Mutating an antibody Fv against a TipAS antibiotic-recognition domain

The target, a TipAS antibiotic-recognition domain-containing protein from Lachnospiraceae, has this sequence: MASKRFEKGSEEWQMFREYWALCQQFWELEDNDEYWEQVIYSTNEFYKKYKENNEIFAKEIALALVDTLDKKSKKEKEP

The starting antibody Fv has these heavy and light variable domains: VH: QVQLKQSDAELVKPGASVKISCKASGYGSTIFFDHWVKQKPEQGLDWIGYIRPSDMSIKYNEKFKDKVTLTADKSSSTASMHLNSLTSEDSAVYFCKRFAVLDNYWGQGTTLTVSS VL: DILMTQSHKFMSTSVGDRVSITCKASQDIPRYLAWYQQKPGRSPKVLIYSASKRDTGVPDRFTGSGSGTDFTLTISNVQSEDLTDYFCQQHYNIPTTFGVGTKLELK

Here is the predicted structure of the unmutated complex.
């Protein structure tokens, strides 16, 4: 069974690098409307960029990031 | 993907109150903003406000703050706009619009006619 | 509030022509400008966001340009279905505000 290598500079390699950066950008939660507007906007731009050739994966990881940030925000607000 | 369906057209008398609803169906993100917009014939659009149901954060255009109350019910996936003390100036088409990951969706519009 | 001005309420054109619709903001709004198309009896449809980015599925004959206070929507090779209403929206400041629209009609 052979694994696939994502070559440096390939679309998959660039997508993972940009997803990593997107995660880091929003990992420190803020309790304000501007933060959540930027989460939606930036994640949509990521999805739009990668949907042509990687729609299924780009969609799922985009939704996963937003759902994760939502869950993290609710956990931080627990008494 | 998400679809937004608004409640039916309303014909009401001055001084009454009305609720316009916007029901979402389909798969989508848990974080979104539901915006409301007023459109009068031959006039531009007026932004009314938004609600973010994940934490019930609400923002109103100051112009509408005493006229409008926004609510959301997560269990029924429905956002609602309540208008009070209706006058002929409230006659318009009202739209809900969802700002969310993947896509932006508009409801079909709800026509409100306030007539004596 | 930021006033959005579309100087022409009506513009006449022919199928196949190039037409430009303008929008001016009363203060600097960097590139926080969207263009919408609206057909009679229908909800608005976004064409352009961030001043120049086409939304998914929007034909490439629609282009947006400008920044700051002066913005333009250009329609090349006008089609019969393009003969409808267009308006701009700023989302730089709350309340977000709209131009009153430009109706594109047959010459």
């Amino acid at each position: 069974m052979a694994s696939k290598r994502f070559e440096k500079g390939s679309e998959e390699w660039q997508m993972f690098r940009e997803y990593w950066a997107l995660c880091q950008q929003f990992w420190e939660l803020e309790d304000n409307d501007e933060y959540w507007e930027q989460v939606i906007y930036s994640t949509n731009e990521f999805y739009k960029k990668y949907k042509e050739n990687n729609e299924i994966f780009a969609k799922e990881i985009a939704l996963a990031l937003v759902d994760t940030l939502d869950k993290k925000s609710k956990k931080e607000k627990e008494p | 993907q998400v679809q937004l369906k608004q409640s039916d057209a309303e014909l009401v008398k001055p001084g009454a109150s009305v609720k316009i609803s916007c029901k979402a169906s389909g798969y989508g993100s848990t974080i979104f903003f539901d915006h409301w917009v007023k459109q009068k014939p031959e006039q531009g659009l007026d932004w009314i406000g938004y609600i973010r149901p994940s934490d019930m954060s609400i923002k109103y255009n100051e112009k509408f703050k005493d006229k409008v109350t926004l609510t959301a019910d997560k269990s029924s996936s429905t956002a609602s706009m309540h208008l009070n003390s209706l006058t002929s100036e409230d006659s318009a088409v009202y739209f809900c619009k969802r700002f969310a990951v993947l896509d932006n969706y508009w409801g079909q519009g709800t026509t409100l006619t306030v007539s004596s | 509030d930021i006033l959005m001005t579309q100087s022409h309420k009506f513009m006449s054109t022919s199928v196949g022509d190039r037409v430009s619709i303008t929008c001016k903001a009363s203060q600097d709004i960097p590139r926080y400008l969207a263009w919408y198309q609206q057909k009679p009896g229908r909800s608005p449809k976004v064409l352009i966001y961030s001043a120049s980015k086409r939304d998914t599925g929007v034909p490439d004959r629609f282009t947006g340009s400008g920044s700051g206070t002066d913005f333009t929507l250009t329609i090349s090779n006008v089609q019969s279905e393009d003969l409808t209403d267009y308006f701009c929206q700023q989302h730089y400041n709350i309340p977000t505000t709209f131009g009153v629209g430009t109706k594109l009609e047959l010459k």

The site is mostly helical. The heavy chain meets an acidic patch at target D31, D33 and E37, and a largely nonpolar surface formed by W36, I40, Y41, Y47, L63 and V66. The light chain meets target Y41, E45 and K48. Antibody residues are labelled heavy or light, and numbering runs sequentially along each chain rather than following an antibody scheme.

Every structure and binding outcome here is a computed prediction, not an experimental measurement. Each variant is built on the best design so far, the running best, and compared with it.

Variant 1 combines heavy F99Q + V101L with light Y49K + S50F. Heavy F99 packs against target E37, I40 and Y41, and heavy V101 against I40 and T43. Light Y49 hydrogen-bonds to target E45 and K48, and light S50 to Y41. In terms of predicted binding, the set is a large step backward, and it is dropped. No reliable complex emerges. Losing two aromatic rings and two hydroxyl groups may be too much, but no single mutation can be blamed.

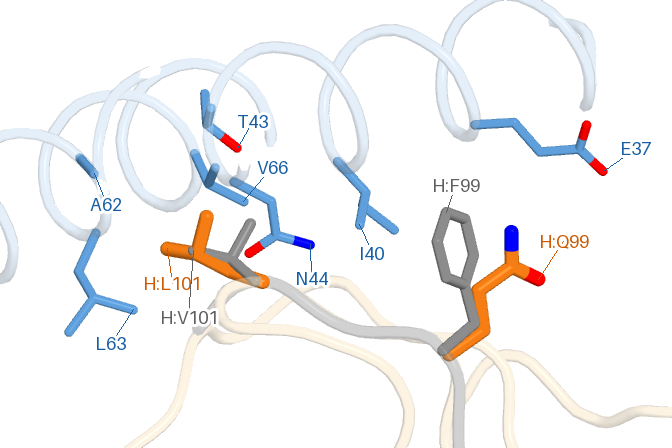
Heavy V101L + F99Q near target E37, I40, T43 and V66, with old side chains gray, new ones orange and target residues blue. The close-ups each come from a single predicted structure, whose polar contacts are dashed; the text goes by what most predictions agree on, which may be fewer bonds.

Variant 2 is heavy F99D alone, removing the CDR-H3 ring that rests on target E37, I40 and Y41. The computed outcome for engagement of the target is a large loss, so the phenylalanine stays. Again the antibody finds no convincing placement. Aspartate probably covers too little of I40 and Y41 while bringing a negative charge close to E37.

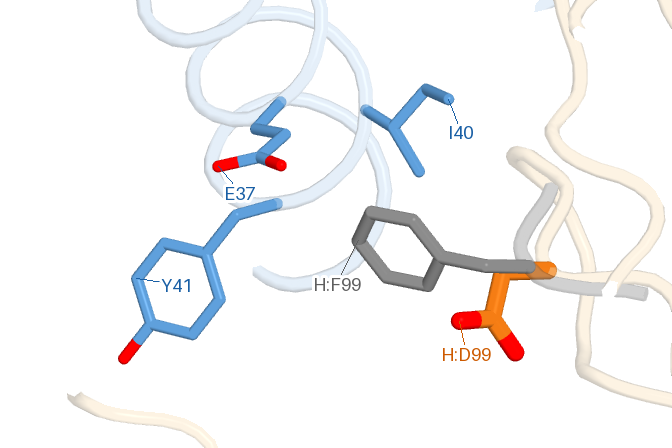
Heavy F99D with target E37, I40 and Y41.

Variant 3, light D55K, reverses the charge of a CDR-L2 residue that forms a salt bridge with target K48. It seems that this mutation is unfavorable to predicted binding, and it is discarded. The lysine makes no lasting contact with the target. The likely cost is the salt bridge, since two lysines repel rather than pair.

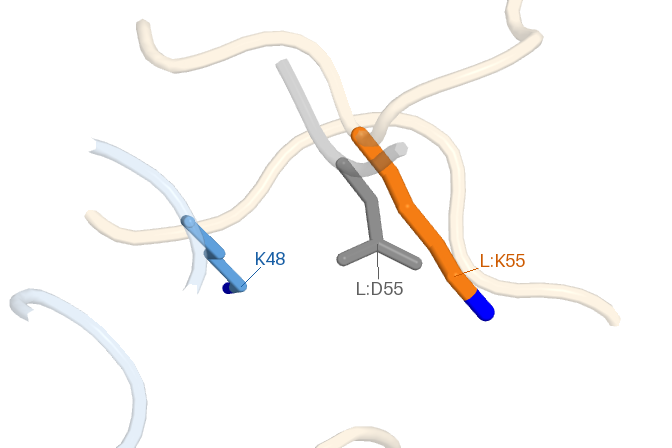
Light D55K with target K48.

Variant 4, heavy D103L, changes a CDR-H3 residue that only grazes target N44. Under this variant, interaction with the target is predicted to be disfavoured, and the aspartate is retained. Leucine is just as peripheral, while heavy Y27 loses its packing against target K59. Direct contacts explain little here; the aspartate may help shape the loop.

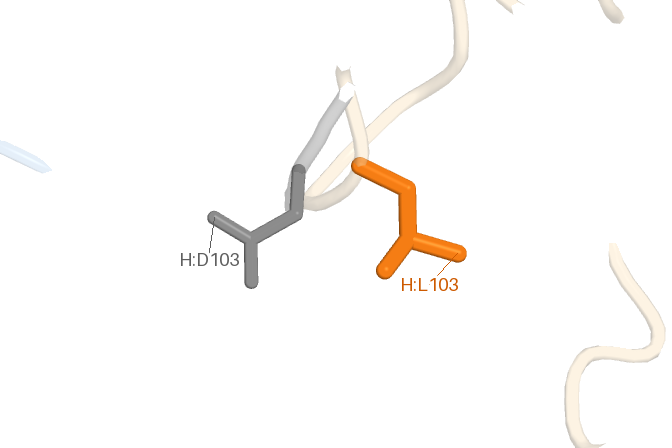
Heavy D103L, with no target residue near enough to draw.

Variant 5, heavy G28T, adds a side chain at a CDR-H1 position with no stable target contact. In terms of modelled binding, it is an improvement and becomes the running best. Threonine makes no stable contact either, but the interface shifts. Heavy F33 gains packing on target D33, and heavy V101 gains packing on L63 and a backbone hydrogen bond to N44. Heavy Y27 leaves target K59 and L63, and heavy K59 loses its salt bridge to D33. Replacing flexible glycine may restrict the loop and so reseat its neighbours.

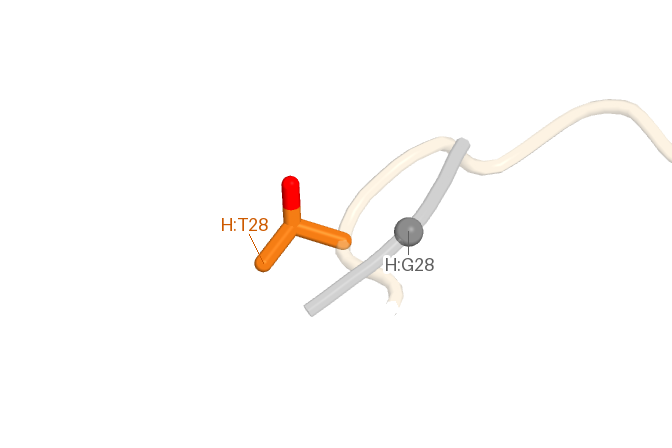
Heavy G28T, with no target residue within drawing range.

Variant 6, heavy L102V, shortens a side chain that packs against target Y47, K59 and L63, while its backbone hydrogen-bonds to N44. The predicted outcome is essentially no change, so leucine remains. Valine keeps these contacts, and heavy V101 trades its backbone bond to target N44 for packing on I40 and T43. Either nonpolar side chain appears adequate in this setting.

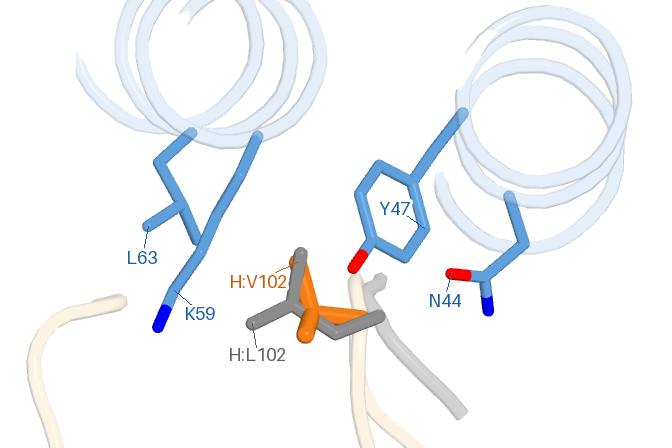
Heavy L102V with target N44, Y47, K59 and L63.

Variant 7, light T56R, replaces a CDR-L2 threonine that lies against target K51. The mutation seems strongly unfavorable to computed binding and is not kept. Arginine places a positive charge beside that lysine, and repulsion is the likely penalty. Elsewhere, heavy F33 loses its contact with target D33, and heavy V101 again exchanges its N44 bond for packing on I40 and T43.

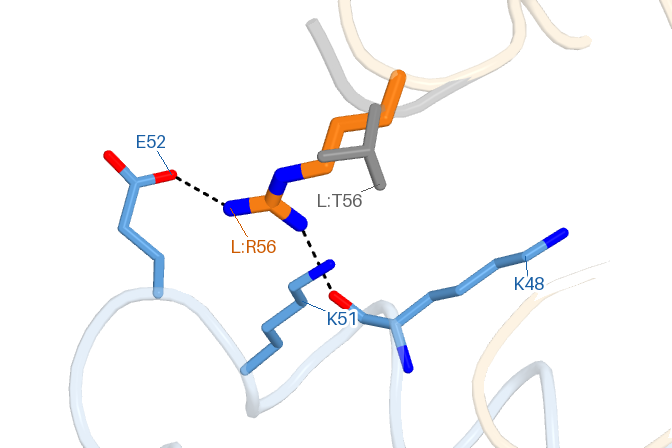
Light T56R with target K48, K51 and E52.

Variant 8 is heavy S29D + I31V + R52F + A100G. Heavy S29 brushes target L63 and V66, and heavy A100 brushes I40 and N44. Heavy I31 packs against target W36, I40, V66 and D70, while heavy R52 lies on W36 and forms a salt bridge with D33. Interaction is predicted to be favoured, and all four mutations enter the running best. Heavy F52 keeps the W36 contact without the salt bridge, V31 retains I40, V66 and D70, G100 remains marginal, and D29 has no persistent contact. Light T56 gains a hydrogen bond to target K51, and heavy T30 loses one to D70. An aromatic ring may suit the tryptophan well, but the gain belongs to the group.

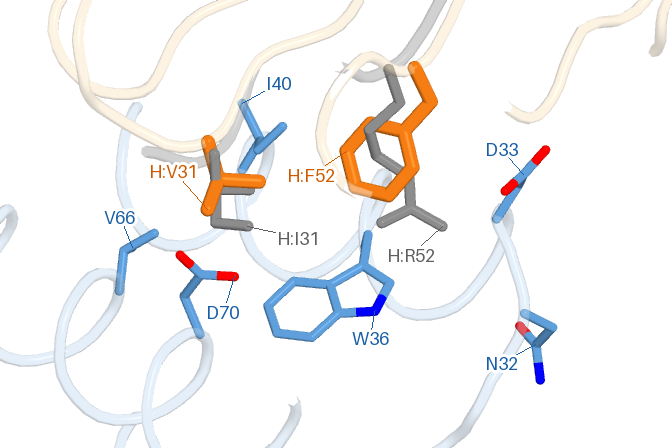
Heavy I31V + R52F with target D33, W36, I40, V66 and D70.

Variant 9 repeats heavy L102V on this new background, where the leucine still contacts target Y47, K59 and L63 and bonds to N44 through its backbone. In terms of predicted binding, it is an improvement and is carried forward. Valine keeps the packing but loses the backbone bond. Heavy T28 now reaches target K59, while heavy V101 leaves L63 and light T56 loses its hydrogen bond to K51. These contacts do not clearly explain the gain. The smaller residue may fit better after the preceding four mutations, so a neutral substitution can be worth revisiting.

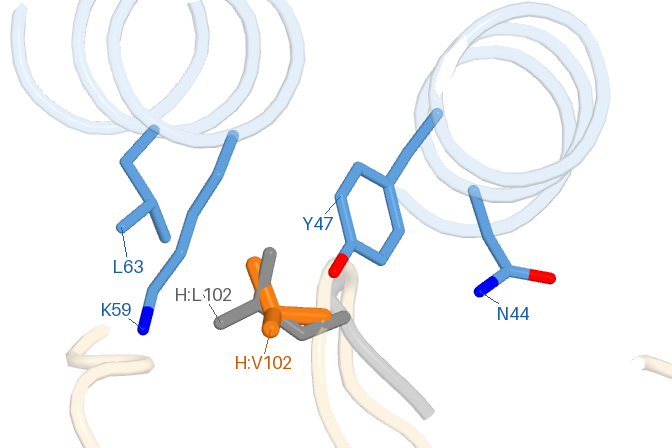
Heavy L102V on the updated background, with target N44, Y47, K59 and L63.

Variant 10, heavy V101W, enlarges a residue that now nestles among target I40, T43, A62 and V66, with a backbone hydrogen bond to N44. The computed outcome for engagement is a large loss, and valine stays. No dependable binding arrangement is found. Tryptophan is probably too bulky for this space between helical segments.

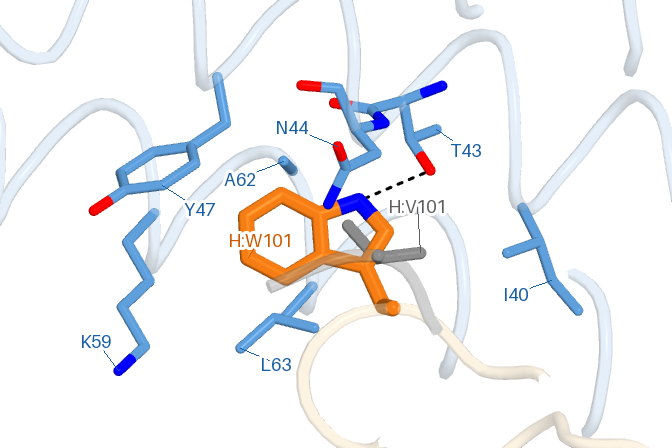
Heavy V101W with target I40, T43, N44, A62 and L63.

Variant 11, heavy V101N, puts a polar side chain of more similar size among those same target residues. It seems unfavorable to predicted binding and is set aside. Asparagine keeps the N44 bond and the packing on I40, T43 and V66, and even hydrogen-bonds to the backbone of A62. Heavy F99 loses its contact with target E37. The new bond probably cannot repay the cost of moving an amide from water into mostly nonpolar surroundings.

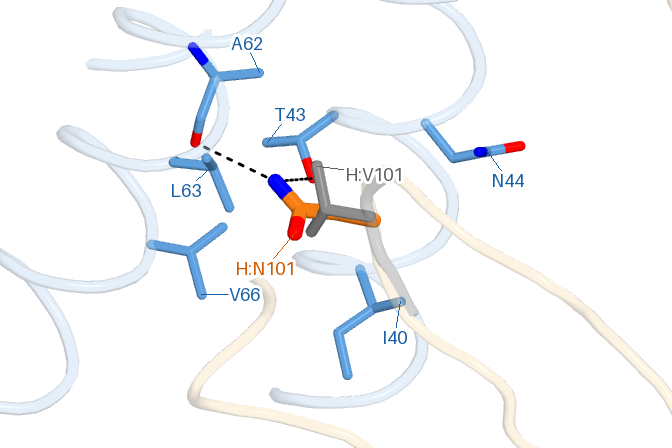
Heavy V101N with target I40, T43, N44, A62 and V66.

Variant 12 combines heavy S57K + V101M + V102L with light I94Y. Heavy S57 hydrogen-bonds to target D33, heavy V101 occupies the space by I40 and V66, and heavy V102 meets Y47, K59 and L63. Light I94 only skims target E37. Interaction is predicted to be strongly disfavoured, and the running best stands. Yet new contacts appear: heavy K57 forms a salt bridge with target D31, light Y94 hydrogen-bonds to E37, and heavy M101 reaches Y47 and L63. Meanwhile, heavy M101 leaves target I40, L102 leaves Y47, and T28 leaves K59. The larger CDR-H3 residues may crowd each other, though their effects are not isolated.

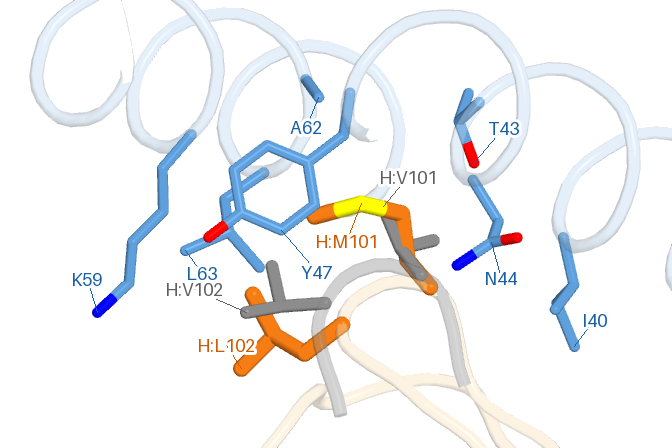
Heavy V101M + V102L with target I40, T43, Y47, K59 and L63.

Variant 13, light Y32F, removes the hydroxyl from a CDR-L1 residue in glancing contact with target Y41. In terms of modelled binding, it is neither a gain nor a loss, and tyrosine is kept. Phenylalanine has no consistent target contact, suggesting that the hydroxyl contributes little.

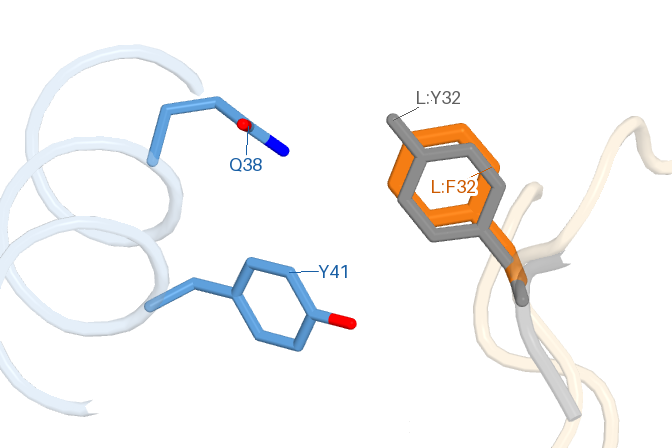
Light Y32F with target Q38 and Y41.

Variant 14 combines heavy S54A + S57N + G100K with light S50D. Heavy S54 barely reaches target D70 and K74, heavy S57 hydrogen-bonds to D33, and heavy G100 skirts I40 and N44. Light S50 hydrogen-bonds to target Y41 and E45. The predicted outcome is a large loss, and all four are dropped. The complex has no trustworthy geometry. Heavy K100 may lack room, and light D50 may repel target E45, but neither is tested alone.

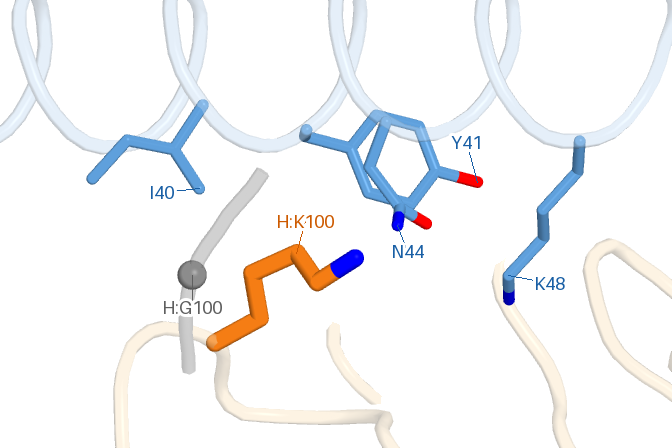
Heavy G100K laid onto the earlier design's pose, with target I40, Y41, N44 and K48.

Variant 15 is heavy T28L + F32V + S57H + G100V. Heavy T28 rests against target K59, S57 bonds to target D33, and F32 and G100 both lie at the edge of target I40. The combination seems highly unfavorable to computed binding and is discarded. Its placement on the target is unresolved. Like variant 14, it enlarges heavy positions 57 and 100, hinting that one or both need to stay small.

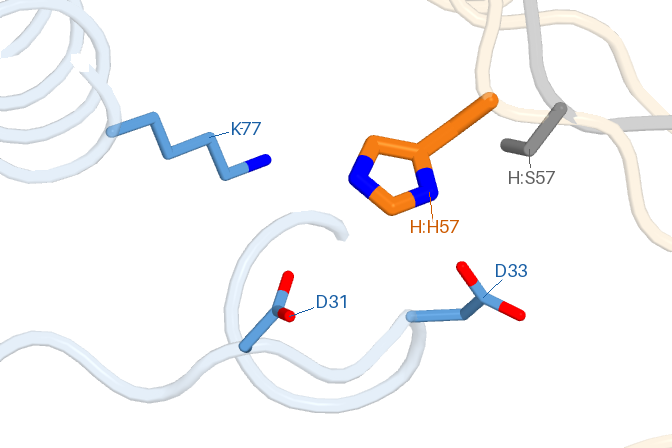
Heavy S57H with target D31, D33 and K77.

Variant 16 combines heavy V31Y + F52L + V101T with light T56Y. Heavy V31 now packs on target W36, V66 and D70, heavy F52 on W36, and heavy V101 on I40, T43, A62 and V66. Light T56 touches target K51. Interaction is predicted to be disfavoured, so none is adopted. Heavy Y31 adds target I40, light Y56 adds E52, heavy T101 hydrogen-bonds to T43, and heavy S54 bonds to D70 and K74. However, heavy L52 loses W36, T101 loses I40 and V66, and F33 loses D33. The lost packing may outweigh the additions.

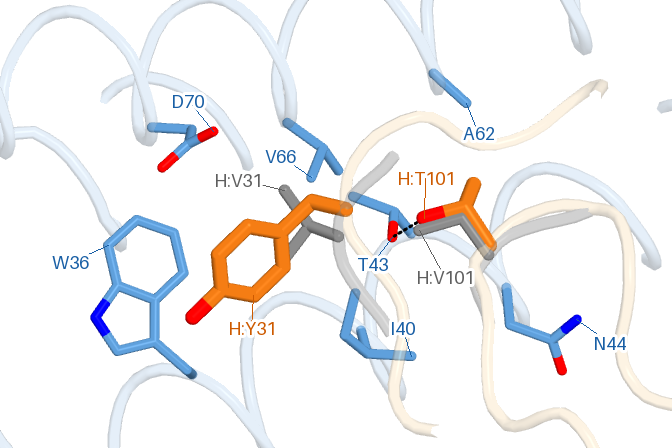
Heavy V101T + V31Y with target W36, I40, T43, V66 and D70.

Variant 17, heavy S54D, introduces a charge at a position that only brushes target D70 and K74. In terms of predicted binding, it is about level with the running best, and serine remains. Aspartate forms a salt bridge with K74 but also sits near D70, so attraction and repulsion may cancel. Heavy F99 also loses packing on target E37, and light T56 on K51.

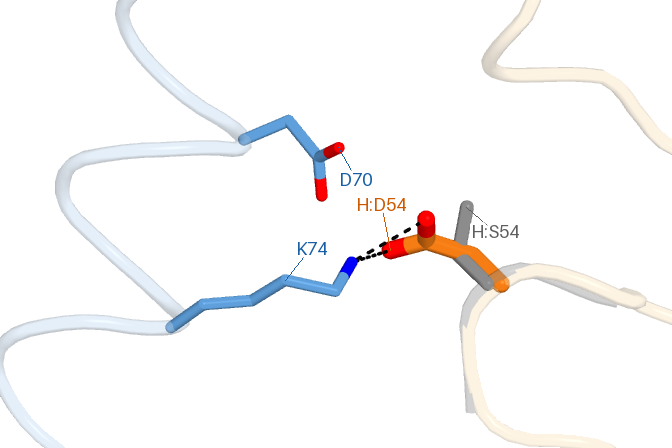
Heavy S54D with target D70 and K74.

The overall best is variant 9, carrying heavy G28T + S29D + I31V + R52F + A100G + L102V and an unchanged light chain. It is predicted to bind far better than the start, with a confidently modelled interface. Its sequence is: VH: QVQLKQSDAELVKPGASVKISCKASGYTDTVFFDHWVKQKPEQGLDWIGYIFPSDMSIKYNEKFKDKVTLTADKSSSTASMHLNSLTSEDSAVYFCKRFGVVDNYWGQGTTLTVSS VL: DILMTQSHKFMSTSVGDRVSITCKASQDIPRYLAWYQQKPGRSPKVLIYSASKRDTGVPDRFTGSGSGTDFTLTISNVQSEDLTDYFCQQHYNIPTTFGVGTKLELK

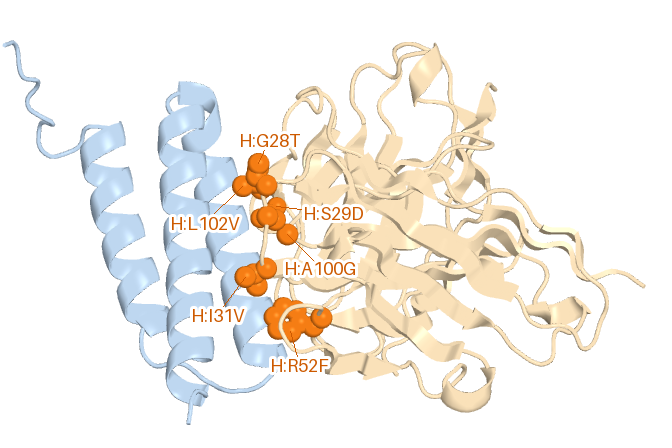
The whole final complex, with the target pale blue, the antibody pale orange and side chains that differ from the start as orange spheres.

The predictions favor a closely fitted nonpolar center. Heavy F99 supplies a ring over target I40 and Y41, and heavy V101 a compact hydrophobic side chain among I40, T43, A62 and V66. Heavy V102 suits target Y47, K59 and L63 in the final background. Heavy V31, F33 and F52 cover target W36, although their separate contributions are untested. Threonine is preferred to glycine at heavy 28, and aspartate to leucine at heavy 103, probably for loop shape.

Around that center, the favored design has matched polar partners: heavy Y50 and S57 for target D33, light S50 for Y41 and E45, light K53 for E45, and light D55 for K48. The predictions argue against positive charge at light 55 or 56, an acid at heavy 99, and a bulky or polar residue at heavy 101. More tentatively, they favor keeping heavy 57 and 100 small, and preserving central packing over adding hydrogen bonds or salt bridges at the rim.